# Side-chain replacements in a nanobody against a bacterial cupin domain-containing protein

The target is a bacterial cupin domain-containing protein, or possibly one domain of it: MPSDNIPSNNSSNNKPSDHQVPHLLTASDIANLPEVTKLHFLNANVVRNTKSLSDLVGMKNLGIHLVRVESGKETTEFHFHEYEEEFIYIISGRGIAEIGDREIEVGAGDFMGFTAPSLPHGMRNPFAEDLVYLMGGERLDFDISEYPKKQKRNFRSHQQRQIVDFDNIATVT

The starting binder is a nanobody (VHH) of 115 residues: QLQLVESGGGLVQAGGSMRLSCAASRNIAMYNKGWHRQAPGKQRELVAKIIFGETKYADSVKGRFTISRDNTKNTVYLQMNSLKVEDTAVYYCAAQDIVYLNYYWGQGTQVTVSS

Computed backbone of the complex, before any changes:
């Protein structure tokens, strides 16, 4: 029989173009993504091994990332945002969250949602296992973040960041 | 408006100890807290600050002074040990709003260290 059997006799798993579905990243797609190691300009112990899921599907208004933080490392510098809300949902492992004056152990299935403004917050992984979480936040054109332990204010306008020490800021009333 | 009222100042001999207290009119969990001092004719200078559990001290008082707070009592403390004549100043409680960064100040309390 001629060419009609060729397409129908193809392996049922031969679908190279069929696994690219718009808007969807499968678990397999995500597992095969390379991590990008993200550092923090105010804290050398912050090391985020990051997969930027929102960027890969073309989202503009939300930044959503899958992050892996190794034993002994931190997720961020203790901070809060004035305008952008953010969240963390823990997928696996454990961490010590610092929220205001409190330290709280967190683990898989826990959710933290941070209003703008919020109590300042950070998290570290002092445990042996990797800490893996989904994080997300708004992508406004402008935001201010405060780093109380470093006494610095960060101004972000689009992609640019400008840092000022608290002592050099005058509040005009 | 946040109001701060210092107490505990007075006259003390060199080598002595004194504890200052600062009562806040409302919850101060969202504030950086500190003590500053101003000797006559000099600029106000930082003595100690506490920022969410982390403490920092001026070099001139490190090892002798201890800042602490009790957020449930809206109170900030300064324990001053091994006092020296150069510690003589008006001591001000300070609170800095962590969002707007403006400072609130107490009226001050005089500490006089006699030789």
């Amino acid at each position: 029989m001629p060419s009609d059997n060729i397409p129908s006799n193809n392996s049922s798993n031969n679908k190279p173009s069929d696994h690219q579905v718009p808007h969807l990243l499968t678990a397999s797609d995500i597992a095969n993504l390379p991590e990008v190691t993200k550092l923090h300009f105010l804290n050398a112990n912050v090391v985020r091994n990051t997969k930027s899921l929102s960027d890969l599907v073309g989202m503009k208004n939300l930044g959503i990332h899958l992050v892996r933080v190794e034993s002994g490392k931190e997720t961020t510098e203790f901070h809060f945002h004035e305008y952008e809300e953010e969240f963390i949902y823990i997928i696996s492992g454990r961490g010590i969250a610092e929220i205001g004056d409190r330290e709280i152990e967190v683990g898989a299935g826990d959710f933290m949602g941070f209003t703008a403004p919020s109590l300042p917050h950070g998290m570290r992984n002092p445990f042996a296992e990797d800490l893996v979480y989904l994080m997300g936040g708004e992508r406004l054109d402008f935001d201010i973040s405060e780093y109380p332990k470093k006494q610095k204010r960060n101004f972000r306008s689009h992609q640019q960041r400008q840092i000022v020490d608290f002592d050099n800021i005058a509040t005009v009333t | 408006q946040l109001q701060l009222v210092e107490s505990g100042g007075g006259l003390v001999q060199a080598g002595g100890s004194m504890r200052l207290s600062c009562a806040a009119s409302r919850n101060i969990a969202m504030y950086n807290k500190g003590w500053h001092r101003q000797a006559p004719g000099k600029q106000r200078e930082l003595v100690a600050k506490i920022i969410f559990g982390e403490t920092k001290y001026a070099d001139s008082v490190k090892g002798r002074f201890t800042i602490s707070r009790d957020n449930t009592k809206n109170t900030v403390y300064l324990q001053m040990n091994s006092l020296k004549v150069e510690d003589t100043a008006v001591y001000y409680c300070a609170a800095q709003d962590i969002v707007y960064l403006n400072y609130y100040w107490g009226q001050g309390t005089q500490v006089t260290v006699s030789s």

Residues are numbered sequentially along each chain, not by an antibody convention. All structures and outcomes here are computed, and none has been checked by experiment.

The site on the target consists largely of loops, which carry Phe78, Asp101, Leu119, Pro120, Pro148, Lys149, Ile169 and Thr171, among others. Strands contribute Phe80, Gln151 and Arg153, and a helix supplies Phe166.

In the starting binder, CDR1 meets target Leu119 through Met30. CDR2 sets Phe52 among target Phe78, Gly100, Pro120 and Pro148, while CDR3 runs past target Phe80, Arg153 and Phe166. From the framework, Arg69 and Asn71 both engage target Asp101. Each candidate is compared with its parent, the best design up to that point.

## 1. Lys49 to Gln

Binder Lys49, in CDR2, only grazes target Gln151. If it is replaced with Gln, predicted binding goes down, so the starting design remains the parent.

The candidate has no reliable modelled pose. The positive charge may matter, but so light a contact does not explain the loss.

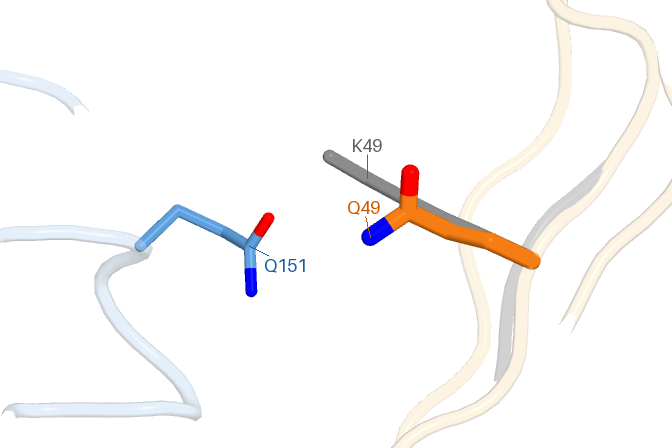
Lys49 to Gln, overlaid on the parent's pose near target Gln151, with the old side chain gray, the new one orange and the target blue. These views use one predicted model apiece and draw its polar contacts as dashes; the text follows the consensus of the predictions, so the two can differ.

## 2. Asn102 to Asp

Binder Asn102, in CDR3, lies just within reach of target Thr171. Changing it to Asp gives a worse predicted binder, and Asn stays.

The complex cannot be modelled with confidence. Since Asp is nearly the same shape as Asn, its charge is the suspect, although no contact shows why.

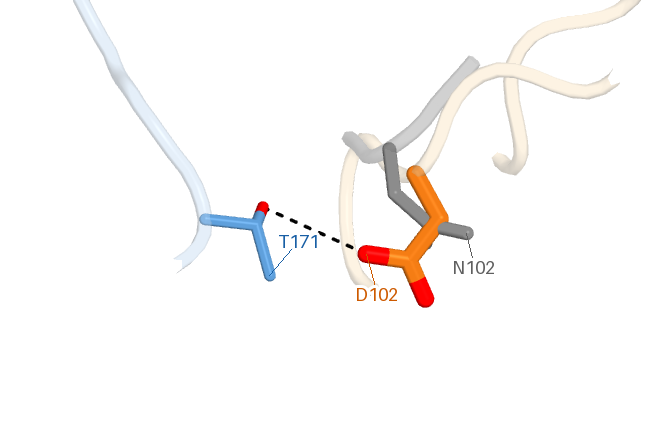
Asn102 to Asp, beside target Thr171.

## 3. Leu101 to Gln

Binder Leu101, in CDR3, rests against target Arg153, Phe166 and Ile169. Computationally, the candidate carrying Gln binds less favorably than the parent and is set aside.

No dependable pose emerges. A polar amide is probably a poor partner for the hydrocarbon surfaces of target Phe166 and Ile169.

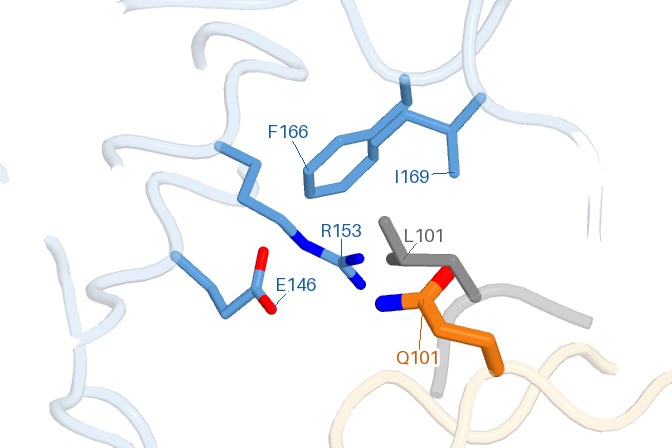
Leu101 to Gln, with target Glu146, Arg153, Phe166 and Ile169.

## 4. Val99 to Arg

Binder Val99, in CDR3, touches target Phe80 and makes a backbone hydrogen bond to target Arg153. The replacement modelled here is Arg, and it appears to enhance binding. This candidate becomes the parent.

Arg99 keeps both interactions, reaches target Pro117 and forms a salt bridge with target Glu82. Arginine likely suits this spot because its hydrocarbon stem can lie along nonpolar rings while its charged tip meets the carboxylate.

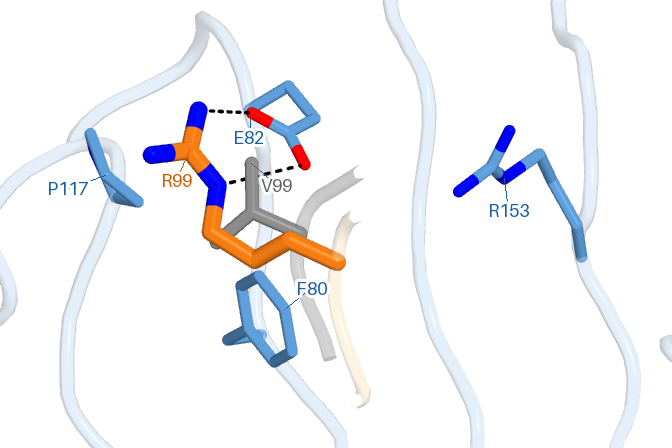
Val99 to Arg, with target Phe80, Glu82, Pro117 and Arg153.

## 5. Ala29 to Ile

Binder Ala29, in CDR1, has no consistent contact with the target. If Ile takes its place, predicted binding goes up, and Ile29 joins Arg99 in the parent.

The larger side chain lies against target Asp101 and Leu119, and binder Asn32 gains a hydrogen bond to target Gln151. Ile plausibly fills space that a methyl group leaves empty, and it may also help settle the loop.

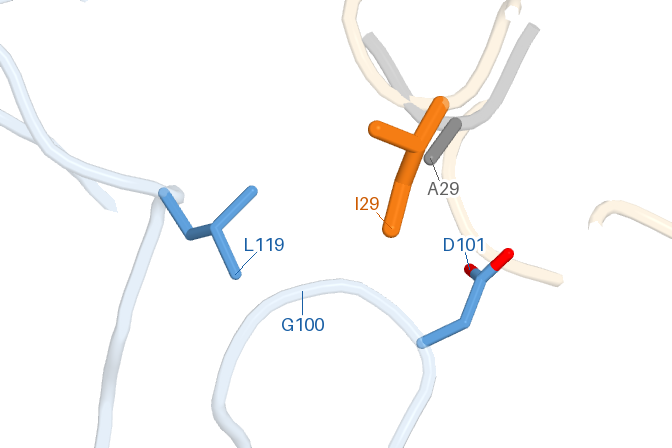
Ala29 to Ile, with target Gly100, Asp101 and Leu119.

## 6. Met30 to Trp

In the new parent, Met30 of CDR1 nestles among target Phe80, Leu119 and Pro120. With Trp here, the prediction is a worse binder, so Met is kept.

Trp30 meets target Ser118 and Leu119 but misses Phe80 and Pro120. Other contacts shift: target Gln151 hydrogen-bonds to binder Lys49 instead of Asn32, and binder Arg99 leaves target Phe80. The rigid indole seems unable to fit where flexible Met does.

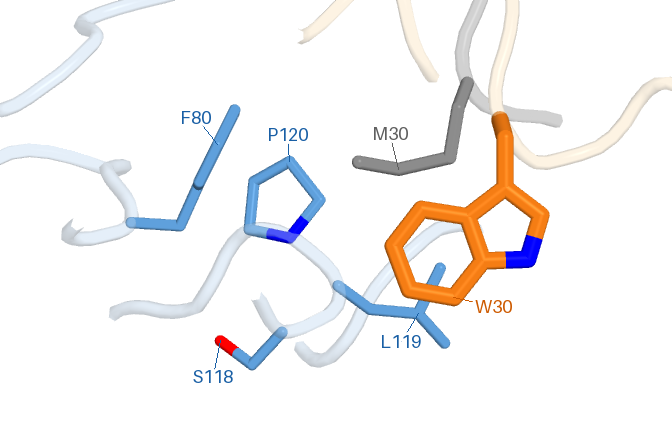
Met30 to Trp, with target Phe80, Ser118, Leu119 and Pro120.

## 7. Met30 to Arg

Arg now replaces the same methionine beside target Phe80, Leu119 and Pro120. In the computation, this candidate compares unfavorably with the parent and is dropped.

Arg30 retains only target Leu119. Binder Ile29 loses that residue and binder Asn32 loses its hydrogen bond, although Ile98 and Arg99 gain some packing. Length and flexibility are apparently not enough when a side chain brings charge to this nonpolar patch.

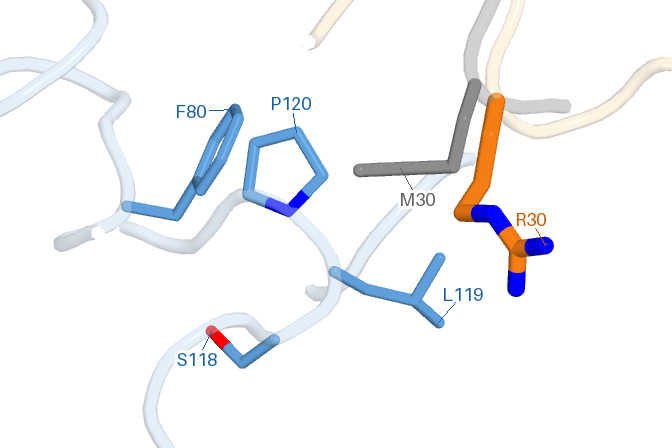
Met30 to Arg, with target Phe80, Ser118, Leu119 and Pro120.

## 8. Arg99 to Asn

Binder Arg99 contacts target Phe80 and Pro117, pairs with Glu82 and has a backbone hydrogen bond to Arg153. Asn is modelled in its place and appears to impair binding greatly. The parent stands.

Asn99 keeps target Phe80 and the backbone bond, but the salt bridge and the Pro117 contact are gone. It probably lacks both the reach and the charge that this position rewards.

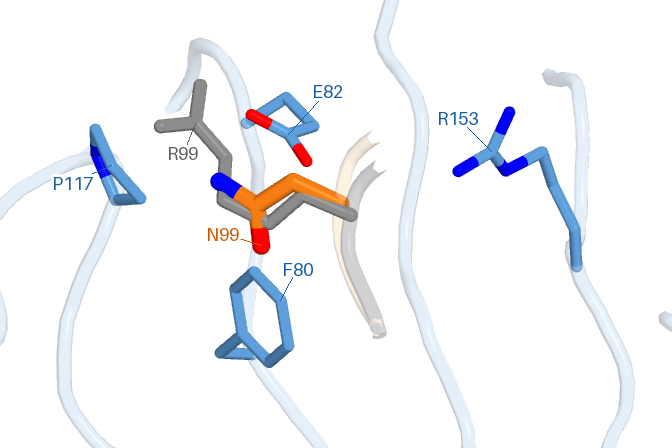
Arg99 to Asn, with target Phe80, Glu82, Pro117 and Arg153.

## 9. Arg99 to Leu

Leu offers a purely nonpolar alternative to binder Arg99, the partner of target Glu82. If this replacement is made, binding is expected to fall, and Arg is retained.

Leu99 touches target Phe80 and Glu82 and preserves the backbone bond, but it misses Pro117 and cannot form a salt bridge. Its hydrophobic bulk may explain why it costs less than Asn.

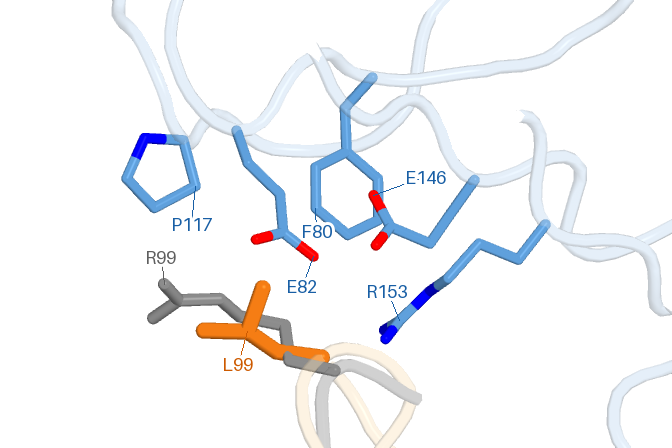
Arg99 to Leu, with target Phe80, Glu82, Pro117, Glu146 and Arg153.

## 10. Met30 to Asp

This candidate puts a short acid where binder Met30 meets target Phe80, Leu119 and Pro120. The result is a far worse predicted binder, and the parent is unchanged.

Asp30 merely brushes target Leu119. Binder Ile98 picks up target Pro120, but binder Ile29 loses target Leu119, and the hydrogen bond from binder Asn32 disappears. A carboxylate is costly to strip of water, and this one is probably also too short to cover the patch.

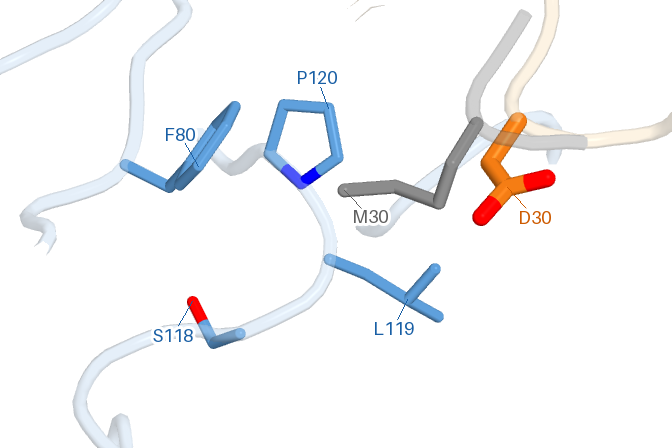
Met30 to Asp, with target Phe80, Ser118, Leu119 and Pro120.

## 11. Leu101 to Glu

In the current parent, Leu101 leans on target Phe166 and Ile169. The candidate carrying Glu is computed to bind less well and is not carried forward.

Glu101 contacts target Ile169 and Ala170, leaving target Phe166 to binder Gln96. As with Gln at position 101, a polar end group seems ill suited to this hydrophobic surface.

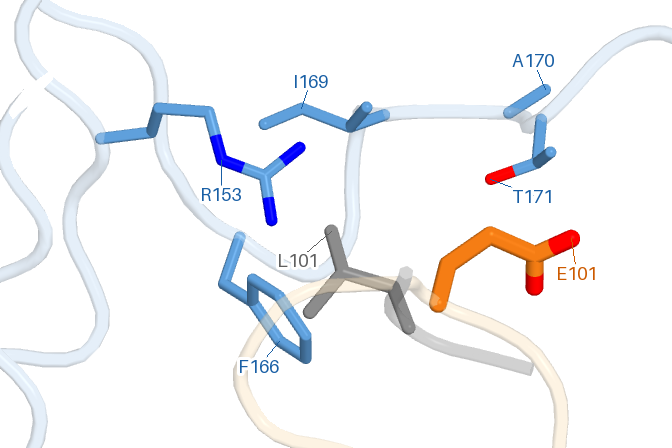
Leu101 to Glu, with target Arg153, Phe166, Ile169, Ala170 and Thr171.

## 12. Leu101 to Met

Here Met is modelled in place of binder Leu101, against target Phe166 and Ile169, and it appears to strengthen binding. The parent now carries Ile29, Arg99 and Met101.

Met101 touches the same target residues as Leu. Meanwhile binder Ile98 gains a backbone hydrogen bond to target Arg153, and binder Ile51 withdraws from target Pro148 and Gln151. An unbranched hydrophobic chain may let CDR3 sit more comfortably, although this trade of contacts does not settle the cause.

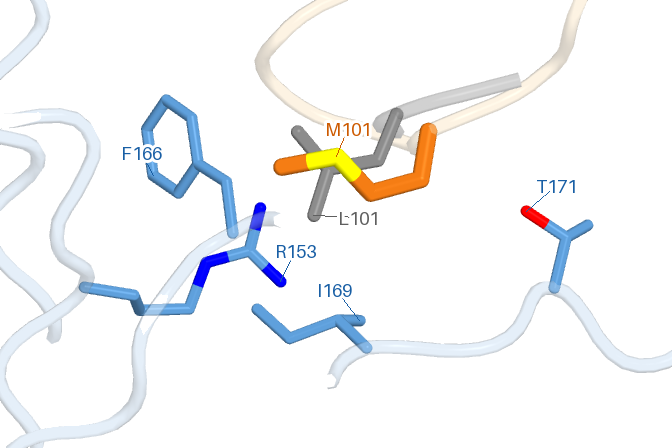
Leu101 to Met, with target Arg153, Phe166, Ile169 and Thr171.

## 13. Asn32 to Thr

Binder Asn32, in CDR1, hydrogen-bonds to target Gln151. If Thr replaces it, predicted binding stays about level, and the parent keeps Asn.

Thr32 makes only glancing contact with target Gln151. The lost bond seems to be worth little, as often happens when water can satisfy both partners.

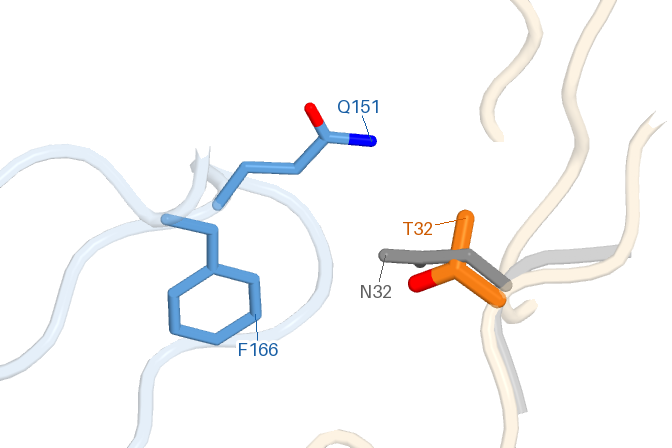
Asn32 to Thr, with target Gln151 and Phe166.

## 14. Arg99 to Asp

Asp reverses the charge of binder Arg99, which pairs with target Glu82 beside Phe80 and Pro117. The prediction is a much worse binder, so Arg stays.

The model offers no trustworthy pose. A reasonable inference is that Asp gives up the salt bridge and much of the packing, and is also repelled by target Glu82.

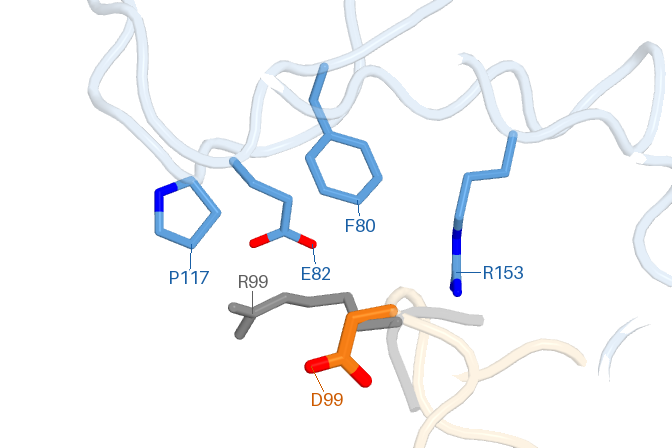
Arg99 to Asp, with target Phe80, Glu82, Pro117 and Arg153.

## 15. Asn102 to Asp in the current parent

Binder Asn102 still only skims target Thr171, now in the company of Ile29, Arg99 and Met101. Computationally, the candidate carrying Asp binds comparably to the parent, which remains in place.

Asp102 makes the same marginal contact. The contacts do not reveal why this replacement was unfavorable in candidate 2, but the comparison shows that a predicted effect can depend on the surrounding sequence.

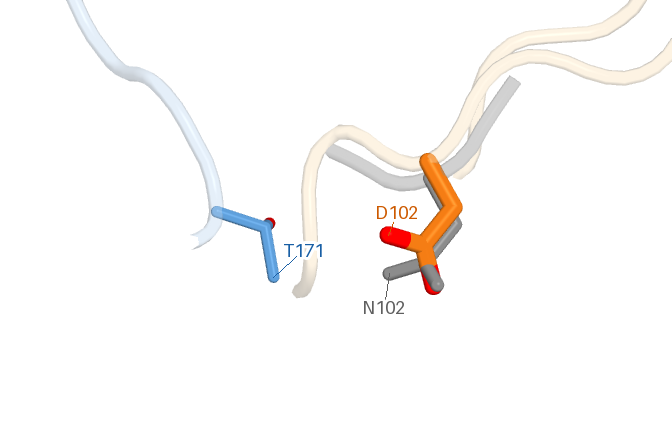
Asn102 to Asp, next to target Thr171.

## 16. Tyr100 to Ala

Binder Tyr100, in CDR3, is linked to target Thr171 by a backbone hydrogen bond. Trimming it to Ala appears, in the model, to weaken binding, and Tyr is kept.

The backbone bond survives, and binder Ile51 regains target Pro148 and Gln151, so the contacts do not account for the decline. The ring may help shape CDR3 itself.

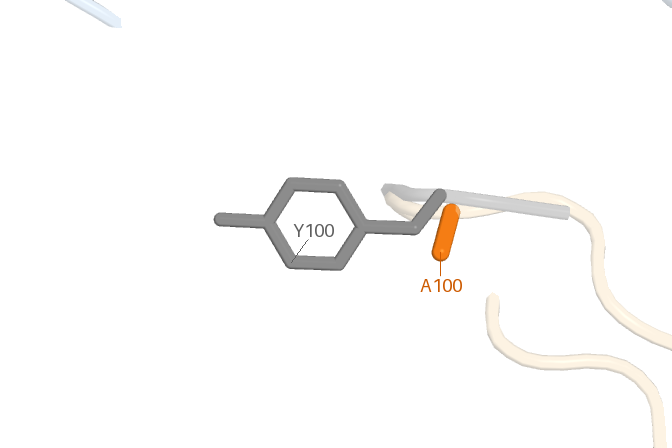
Tyr100 to Ala, with no target residue near enough to be drawn.

## 17. Arg99 to Phe

An aromatic ring now takes the place of binder Arg99 among target Phe80, Glu82 and Pro117. If this replacement is applied, predicted binding drops, and the parent is retained.

Phe99 touches all of these residues and keeps the backbone bond to target Arg153, but it forms no salt bridge. This suggests that the charge of Arg contributes something that packing alone cannot supply.

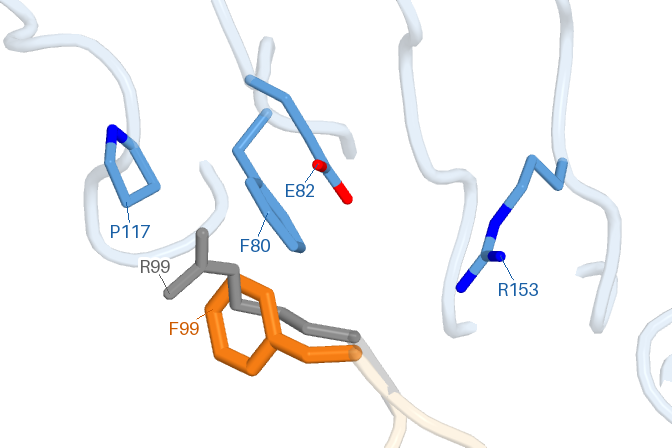
Arg99 to Phe, with target Phe80, Glu82, Pro117 and Arg153.

## The resulting design

The best design of the series is candidate 12: QLQLVESGGGLVQAGGSMRLSCAASRNIIMYNKGWHRQAPGKQRELVAKIIFGETKYADSVKGRFTISRDNTKNTVYLQMNSLKVEDTAVYYCAAQDIRYMNYYWGQGTQVTVSS

It combines Ala29 to Ile, Val99 to Arg and Leu101 to Met. Its predicted binding is far better than that of the starting design, and its interface is modelled with moderate confidence.

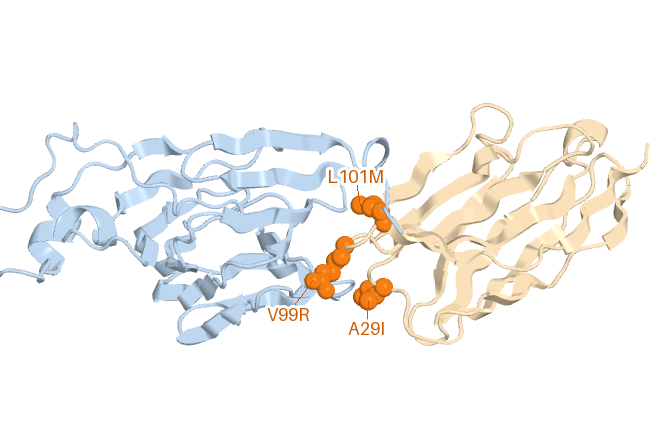
The whole final complex, with the target pale blue, the binder pale orange and the side chains that differ from the start as orange spheres.

## What this target wants from a binder

The predictions favor a long, positively charged side chain at binder position 99, where Arg pairs with target Glu82 while lying against Phe80 and Pro117. They also favor flexible hydrophobic side chains at binder positions 30 and 101. Met is the best of those tried at both, covering target Phe80 and Pro120 from the first and Phe166 and Ile169 from the second. At binder position 29, Ile is preferred to Ala and reaches target Asp101 and Leu119.

Binder Lys49 and Tyr100 are predicted to be worth keeping, and in the final model Lys49 forms a salt bridge with target Asp167. The aromatic packing of binder Phe52 and the polar links from binder Arg69 and Asn71 to target Asp101 appear in both the starting and final models, but no candidate tests them. Binder positions 32 and 102 tolerate Thr and Asp, respectively, in the final background.

The predictions argue against charged or bulky aromatic residues at binder position 30, polar residues at 101, and loss of the positive charge at 99. The heaviest penalties fall on short polar or acidic side chains: Asp at 30, and Asn or Asp at 99.